The surface this binder covers on its target, a DUF374 domain-containing protein from Pseudomonadota, is built mostly from helices, with hydrophobic side chains interspersed among polar and charged ones. The binder is a 63-residue minibinder. Every structure and effect described here is computed, and none comes from a binding measurement.

Target sequence: MDELQAIESISASMRRIFEKVLVATDVKGTSGTCIYASILLQQSLDRFGGCETVVRGGDGLSDGGVRDMVGVWHGHYWVEGVTSSGTPFLADISADQFGWPSVVVLPLAEARSRYVPGNDEPCGQAVEDETRRMVQALET

Starting binder sequence: MSEREIERDRLNFLRGLMRLYIALEEISEEVKAGKASKEKQEIAEMIRKDVEESLEFIKRNIN

In silico complex, binder last:
Amino acid sequence: MDELQAIESISASMRRIFEKVLVATDVKGTSGTCIYASILLQQSLDRFGGCETVVRGGDGLSDGGVRDMVGVWHGHYWVEGVTSSGTPFLADISADQFGWPSVVVLPLAEARSRYVPGNDEPCGQAVEDETRRMVQALET
Amino acid sequence: MSEREIERDRLNFLRGLMRLYIALEEISEEVKAGKASKEKQEIAEMIRKDVEESLEFIKRNIN
């Protein structure tokens, strides 16, 4: 319980930070921005939350995704992890586009009614690719 | 909006995000170097005031 509250606090901070980038740059990305939110969140939870975390996601078709408030599935990325005491959880700072709160932190079993992960290998490759793109943007 | 403007905006987004990412890493390293717990220095001082109010609101709206 306390652990999830700490995770939620970190997640809220990352959401506020991410919003600043979005507003400052007027970006209207589709799936591309949620992966960056998830990368930011995963790294922050790993560094500040004392948890083991990973980005997961799905395409909203045949390979996982997130269900919105009216039952429609979408492609999306989010974070899953295990707290220091071993509690599995899910965190998502981009959920408001689907009608959920902007910051979602739930025990993992509970989250599965909304979030179904797709295959890990394509997701991991996307994370690597987009991280590299971030690094490359700074070099220009 | 032209395609060039869209691409510039995406590039600025990635740069802003990367600057925040680097700042987060620096905060994490400072906390480790201070050897600090105190609940990880009060979760790195509430992530150093939302990374210094998001790098001064992304440097006054990115250039």
């Amino acid at each position: 319980m306390d652990e999830l509250q700490a995770i939620e606090s970190i997640s809220a901070s990352m959401r506020r930070i991410f919003e600043k980038v979005l507003v400052a740059t007027d970006v209207k990305g589709t799936s591309g921005t949620c992966i960056y939110a998830s990368i930011l969140l995963q790294q922050s939870l790993d560094r500040f939350g004392g948890c083991e975390t990973v980005v997961r996601g799905g395409d909203g078709l045949s390979d996982g995704g997130v269900r919105d408030m009216v039952g429609v599935w979408h492609g999306h990325y989010w974070v899953e992890g295990v707290t220091s005491s071993g509690t599995p959880f899910l965190a998502d700072i981009s959920a408001d586009q689907f009608g959920w709160p902007s910051v979602v932190v739930l025990p993992l079993a509970e989250a599965r009614s909304r979030y179904v992960p797709g295959n890990d290998e394509p997701c991991g490759q996307a994370v690597e690719d987009e991280t590299r793109r971030m690094v490359q943007a700074l070099e220009t | 909006m032209s395609e060039r403007e869209i691409e510039r905006d995406r590039l600025n987004f990635l740069r802003g995000l990367m600057r925040l990412y680097i700042a987060l890493e620096e905060i994490s390293e400072e906390v480790k170097a201070g050897k600090a717990s105190k609940e990880k220095q009060e979760i790195a001082e509430m992530i150093r005031k939302d990374v210094e109010e998001s790098l001064e609101f992304i440097k006054r709206n990115i250039n």

Each mutant is built on, and compared with, the incumbent, meaning the best design so far. Replacements are always in the binder.

L17, in the binder's first helix, rests against target F18, Y36 and M134. Is the target predicted to be bound less tightly after L17K?

Yes, far less tightly. The mutant cannot be placed reliably on the target, probably because lysine brings a charge into a hydrophobic site with nothing to offset it.

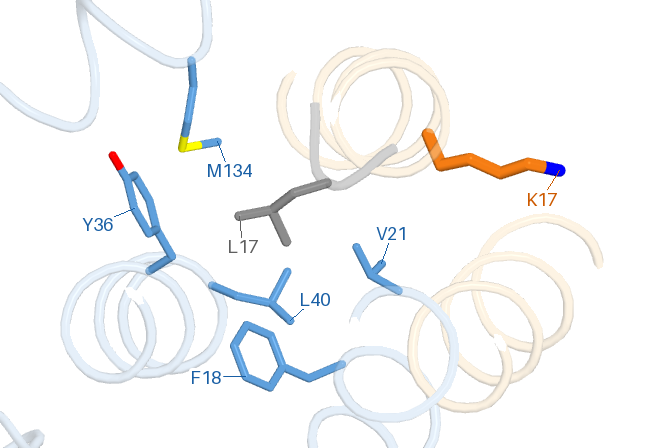
L17K is laid onto the incumbent's pose near target F18, Y36 and M134, with the old side chain gray, the new one orange and target residues blue. Here and below, any dashes link polar atoms that lie close in one sampled model; the text counts only contacts that most of the models share.

Binder R10 only grazes target Y36. Is the computed effect of R10A on affinity enhancing, neutral or detrimental?

Strongly detrimental, and no dependable binding arrangement emerges. So slight a contact does not explain the loss, although arginine may contribute through its charge or by supporting the binder's own structure.

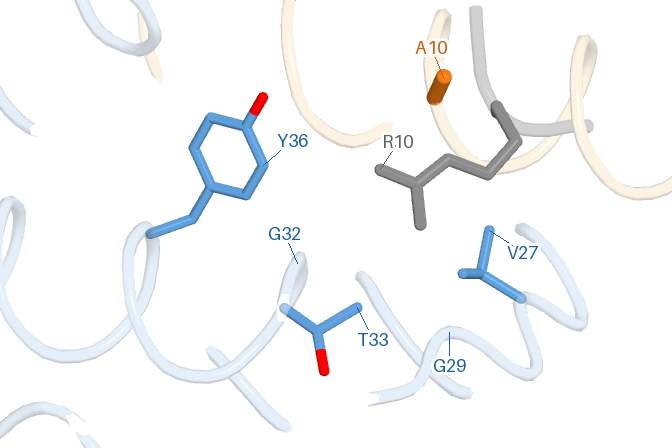
R10A is overlaid on the incumbent's pose beside target V27, T33 and Y36.

Binder F57 lies against target K20 and V23, and binder I62 against target A24 and T25. Do F57R and I62E together make a weaker predicted binder?

Yes, a much weaker one. R57 finds no lasting partner and E62 merely brushes target A24. Binder L55 gains target V21, but binder I43 and I47 lose target I10, and binder D50 loses its hydrogen bond to target S13. Trading two hydrophobic side chains for charged ones seems to unsettle this whole segment, though neither replacement can be blamed alone.

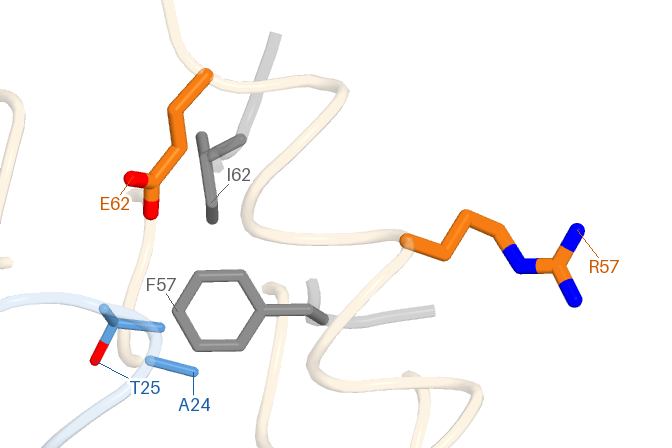
I62E and F57R appear with target A24 and T25, the old binder laid onto the new pose.

Binder S54 contacts target I17 and K20, while binder N61 just reaches target A24. Should we expect the target to be held less tightly after S54A with N61L?

No, about equally tightly in the prediction, so the incumbent stays. A54 keeps target K20 but not I17, and L61 settles against target A24. Small gains and losses, here and elsewhere, may cancel.

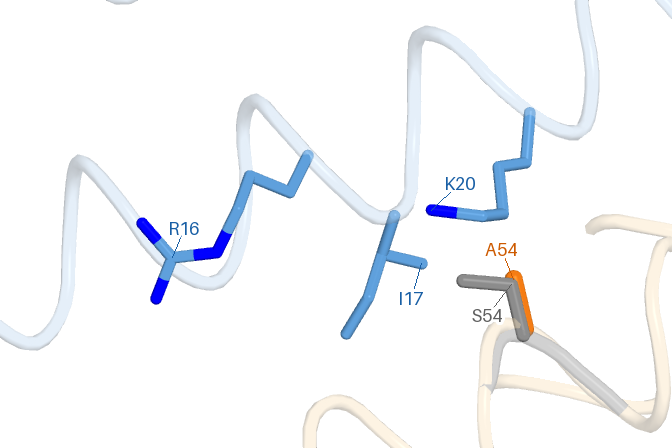
S54A is shown with target R16, I17 and K20.

Binder I47 sits among target I10, M14 and F48. How should the predicted effect of I47W on affinity be classed: enhancing, neutral or detrimental?

Detrimental, by a wide margin. The mutant has no trustworthy placement. Tryptophan is still hydrophobic, so the likely problem is a ring system too large for the space isoleucine fills.

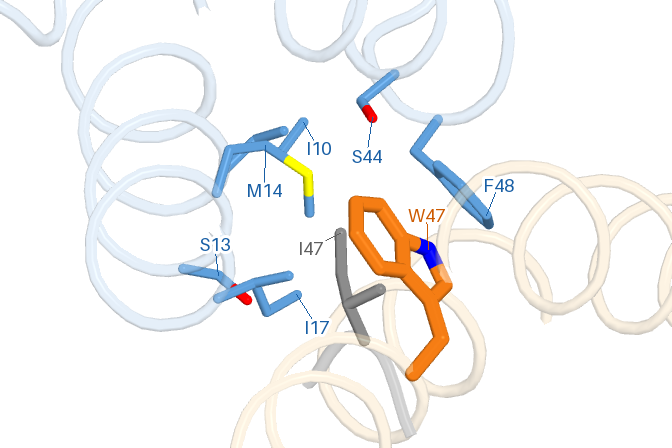
I47W is superimposed on the incumbent's pose among target I10, M14, I17 and F48.

Binder L20, in the first helix, touches target I17 and V21. Does L20M weaken the modelled binding?

Yes, it does. M20 retains only target I17, and binder Y21 exchanges its hydrogen bond to target Q43 for one to the backbone of target L40. Flexible methionine may fit less well than a branched side chain, but the contacts do not settle the cause.

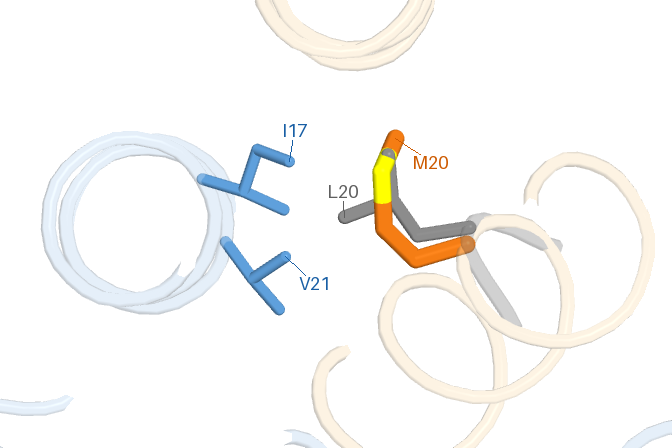
L20M is drawn beside target I17 and V21.

Binder I43 leans on target A6 and I10. Is a looser hold on the target predicted after I43Y?

No, the predicted hold is about the same, and the replacement is not kept. Y43 meets the same two residues, while binder K40 closes on target F48. This position seems to have room for an aromatic ring without profiting from it.

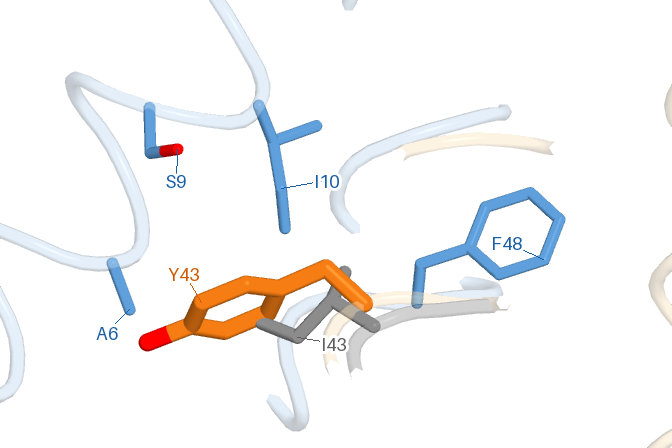
I43Y appears with target A6, S9, I10 and F48.

Binder L17 contacts target F18, Y36 and M134, and binder I43 contacts target A6 and I10. Is L17P combined with I43Y enhancing, neutral or detrimental to computed affinity?

Severely detrimental, leaving the binder's position uncertain. Since I43Y alone is tolerated, L17P is the likely cause. Proline disrupts helical hydrogen bonding and, like lysine, is a poor substitute for leucine in a hydrophobic site.

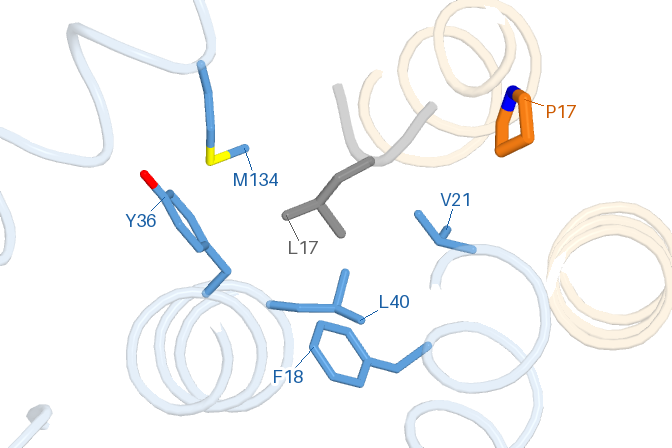
L17P is laid onto the incumbent's pose near target F18, Y36 and M134.

Binder K40, in a loop, makes only glancing contact with target F48. Does K40Q make a weaker binder in the prediction?

No, a stronger one, and this mutant becomes the incumbent. Q40 still only skims target F48. Elsewhere, binder L14 gains target M134, binder Y21 shifts toward target I39 and the L40 backbone, and binder L20 loses target V21. The local contacts offer no clear explanation, though removing a positive charge near target R47 might help.

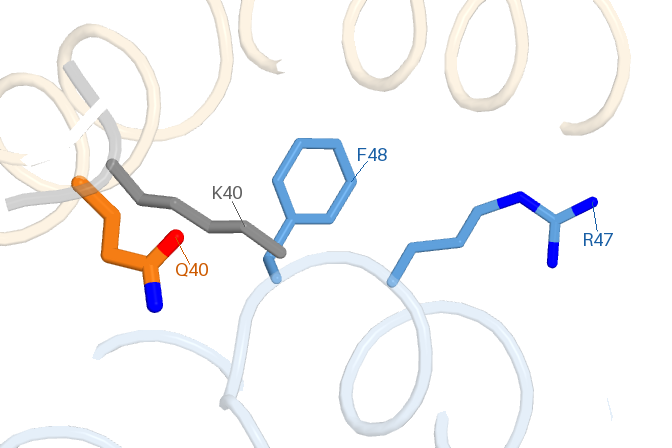
K40Q is shown next to target R47 and F48.

Binder D9, early in the first helix, lightly touches target T25, D26 and V27. Will the modelled complex be less tight after D9R?

No, it is predicted to be tighter, and D9R joins K40Q in the incumbent. R9 lies against target D26 and forms a salt bridge with it, while binder E25 gains contact with target R47. The benefit probably comes from turning repulsion between two aspartates into attraction.

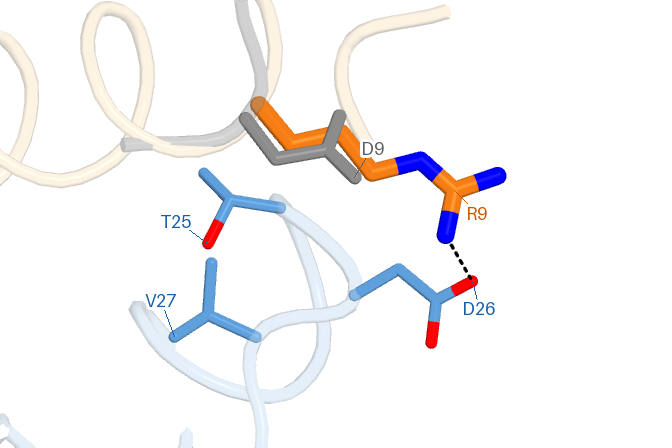
D9R is drawn with target T25, D26 and V27.

Binder S28 sits against target R47 and F48. Is S28M expected to enhance affinity, leave it alone or reduce it?

It reduces predicted affinity. M28 touches the same pair, but binder E25 no longer rests on target R47. Methionine may disturb that neighbouring contact without offering a compensating interaction.

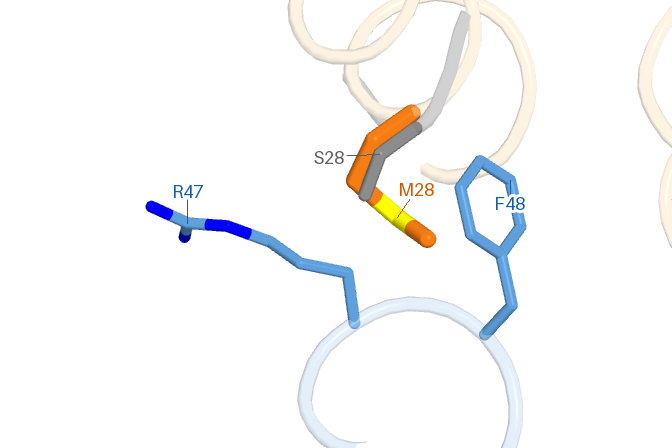
S28M appears beside target R47 and F48.

Binder D50 hydrogen-bonds to target S13 and forms a salt bridge with target R16, while binder S54 touches target K20. Do D50M and S54A weaken predicted binding?

Yes, greatly. M50 still contacts target S13 and R16 but makes neither polar interaction, and A54 stays on target K20. The earlier tolerance of S54A alongside N61L points to the loss of aspartate, although D50M is not tested alone.

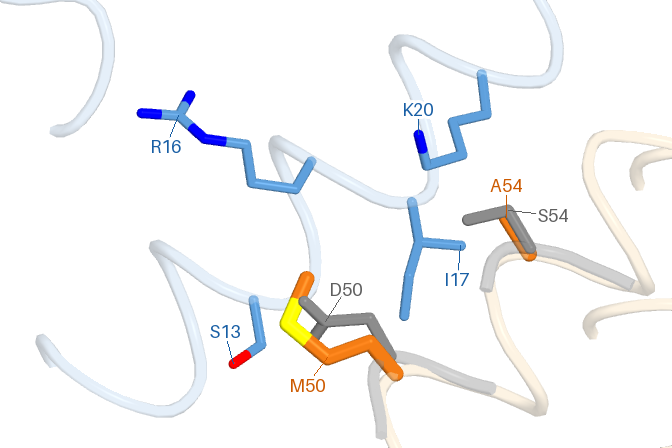
D50M and S54A are shown with target S13, R16, I17 and K20.

Binder S28 remains against target R47 and F48. Is the target predicted to be bound less tightly after S28E?

No, about equally tightly, so serine stays. E28 keeps both contacts and adds a salt bridge to target R47, while binder D50 loses some contact with target R16. The charge pairing may offset the cost of a longer side chain, which methionine cannot do.

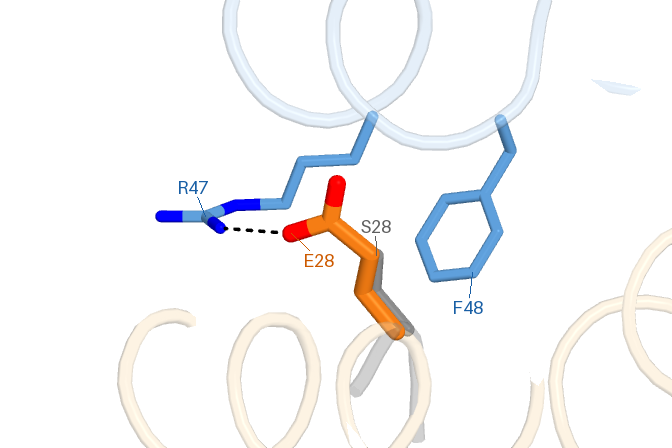
S28E is drawn against target R47 and F48.

Binder R9 forms a salt bridge with target D26, and binder G16 scarcely reaches target V21. Are R9F and G16H together enhancing, neutral or detrimental to modelled affinity?

Detrimental. F9 has no salt bridge and only brushes target T25, D26 and V27. H16 meets target T25, which binder N12 loses, and binder L14 loses target A137. Either the missing charge pair or crowding by histidine could be responsible.

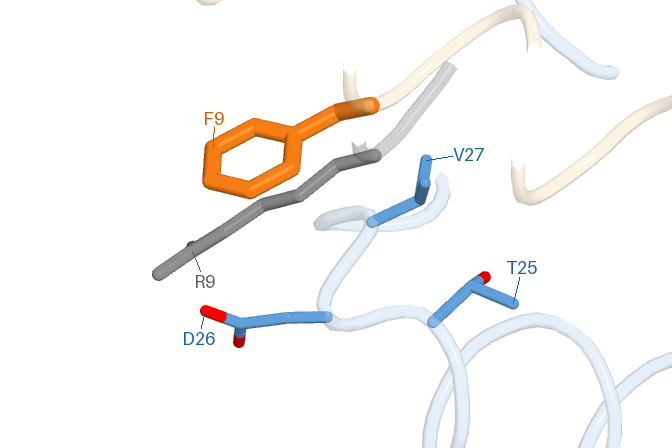
R9F appears with target T25, D26 and V27.

Binder N61, near the chain's end, has a faint contact with target A24. Does N61S make a weaker predicted binder?

No, computed binding is essentially unchanged, and the incumbent stands. S61 touches target A24 just as faintly. Together with the mutant carrying N61L, this suggests that the position contributes little.

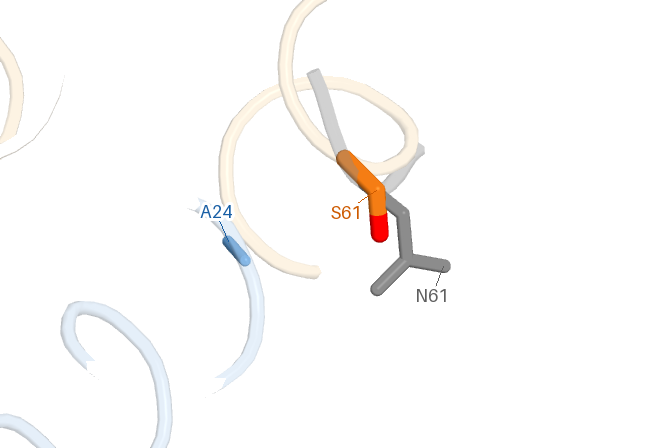
N61S is shown beside target A24.

Binder M18 spans target M134, V135 and L138, and binder R19 also touches L138. Should M18L with R19K be expected to loosen binding?

No, predicted binding is about as tight, and neither is carried forward. L18 keeps only target L138, and K19 has no consistent partner. The lost contacts may be of little value, or leucine may compensate in a way the contacts do not show.

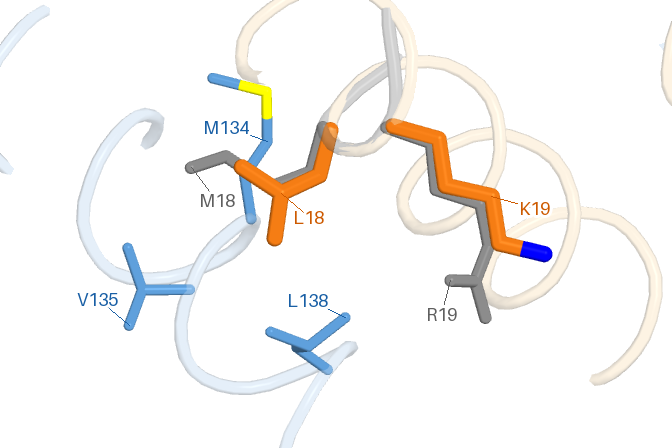
M18L and R19K are drawn with target M134, V135 and L138.

Binder L20 contacts target I17, while binder Y21 can touch and hydrogen-bond to target Q43. Is the predicted effect of L20I with Y21L on affinity enhancing, neutral or detrimental?

Enhancing, and both enter the incumbent. I20 keeps target I17, while L21 gives up the hydrogen bond and nestles against target L40, Q43 and M134. Binder L17 gains target L40 and loses target V21. A better hydrophobic fit is the likely reason, though the credit cannot be divided between the replacements.

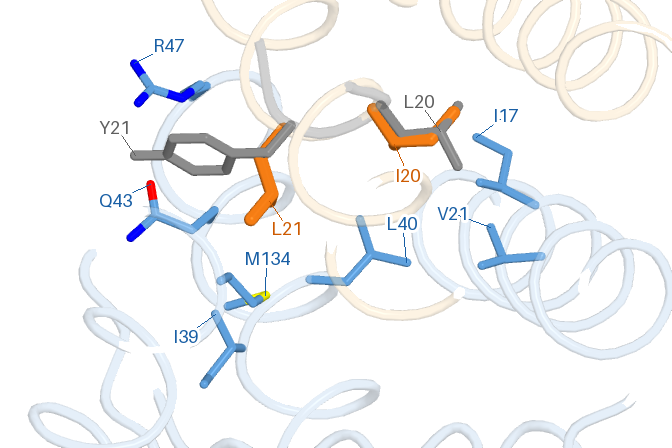
Y21L and L20I appear among target I17, V21, L40, Q43 and M134.

The best design of the series therefore carries D9R, L20I, Y21L and K40Q, and is predicted to bind far better than the start. In its confidently modelled interface, binder Q40 hydrogen-bonds to the backbone of target F48, and binder R10 forms a salt bridge with target E130, a possible clue to the cost of R10A.

Final binder sequence: MSEREIERRRLNFLRGLMRILIALEEISEEVKAGKASKEQQEIAEMIRKDVEESLEFIKRNIN

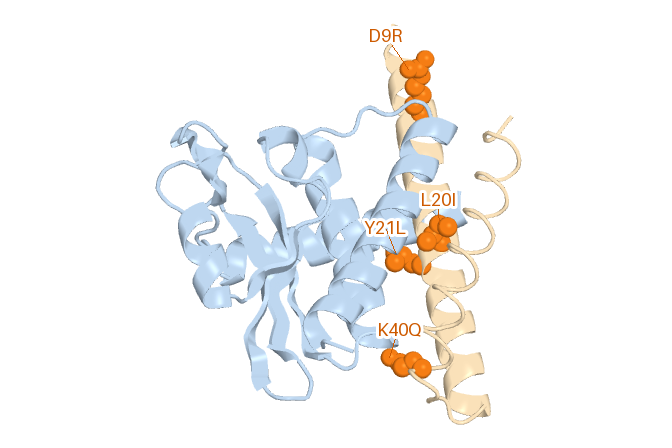
The whole final complex is shown with the target pale blue, the binder pale orange and the side chains that differ from the start as orange spheres.

Against this target, the predictions favor a hydrophobic helix face supported by well-placed charges. Binder L17 suits the site formed by target F18, Y36 and M134, alongside binder F13, which makes broad contact but is never varied. Branched aliphatic side chains work as a pair at binder positions 20 and 21. Isoleucine at 47 fits target I10, M14 and F48, and hydrophobic residues at 57 and 62 are jointly preferred to charged ones. Among the binder's polar positions, the predictions favor arginine at 9 opposite target D26, arginine at 10, glutamine over lysine at 40 and, probably, aspartate at 50 facing target S13 and R16.

Binder positions 18, 19, 43, 54 and 61 appear more forgiving. The predictions argue against lysine or proline at 17, tryptophan at 47, methionine at 20 or 28, and exchanging the charged side chains at 9, 10 and 50 for nonpolar ones.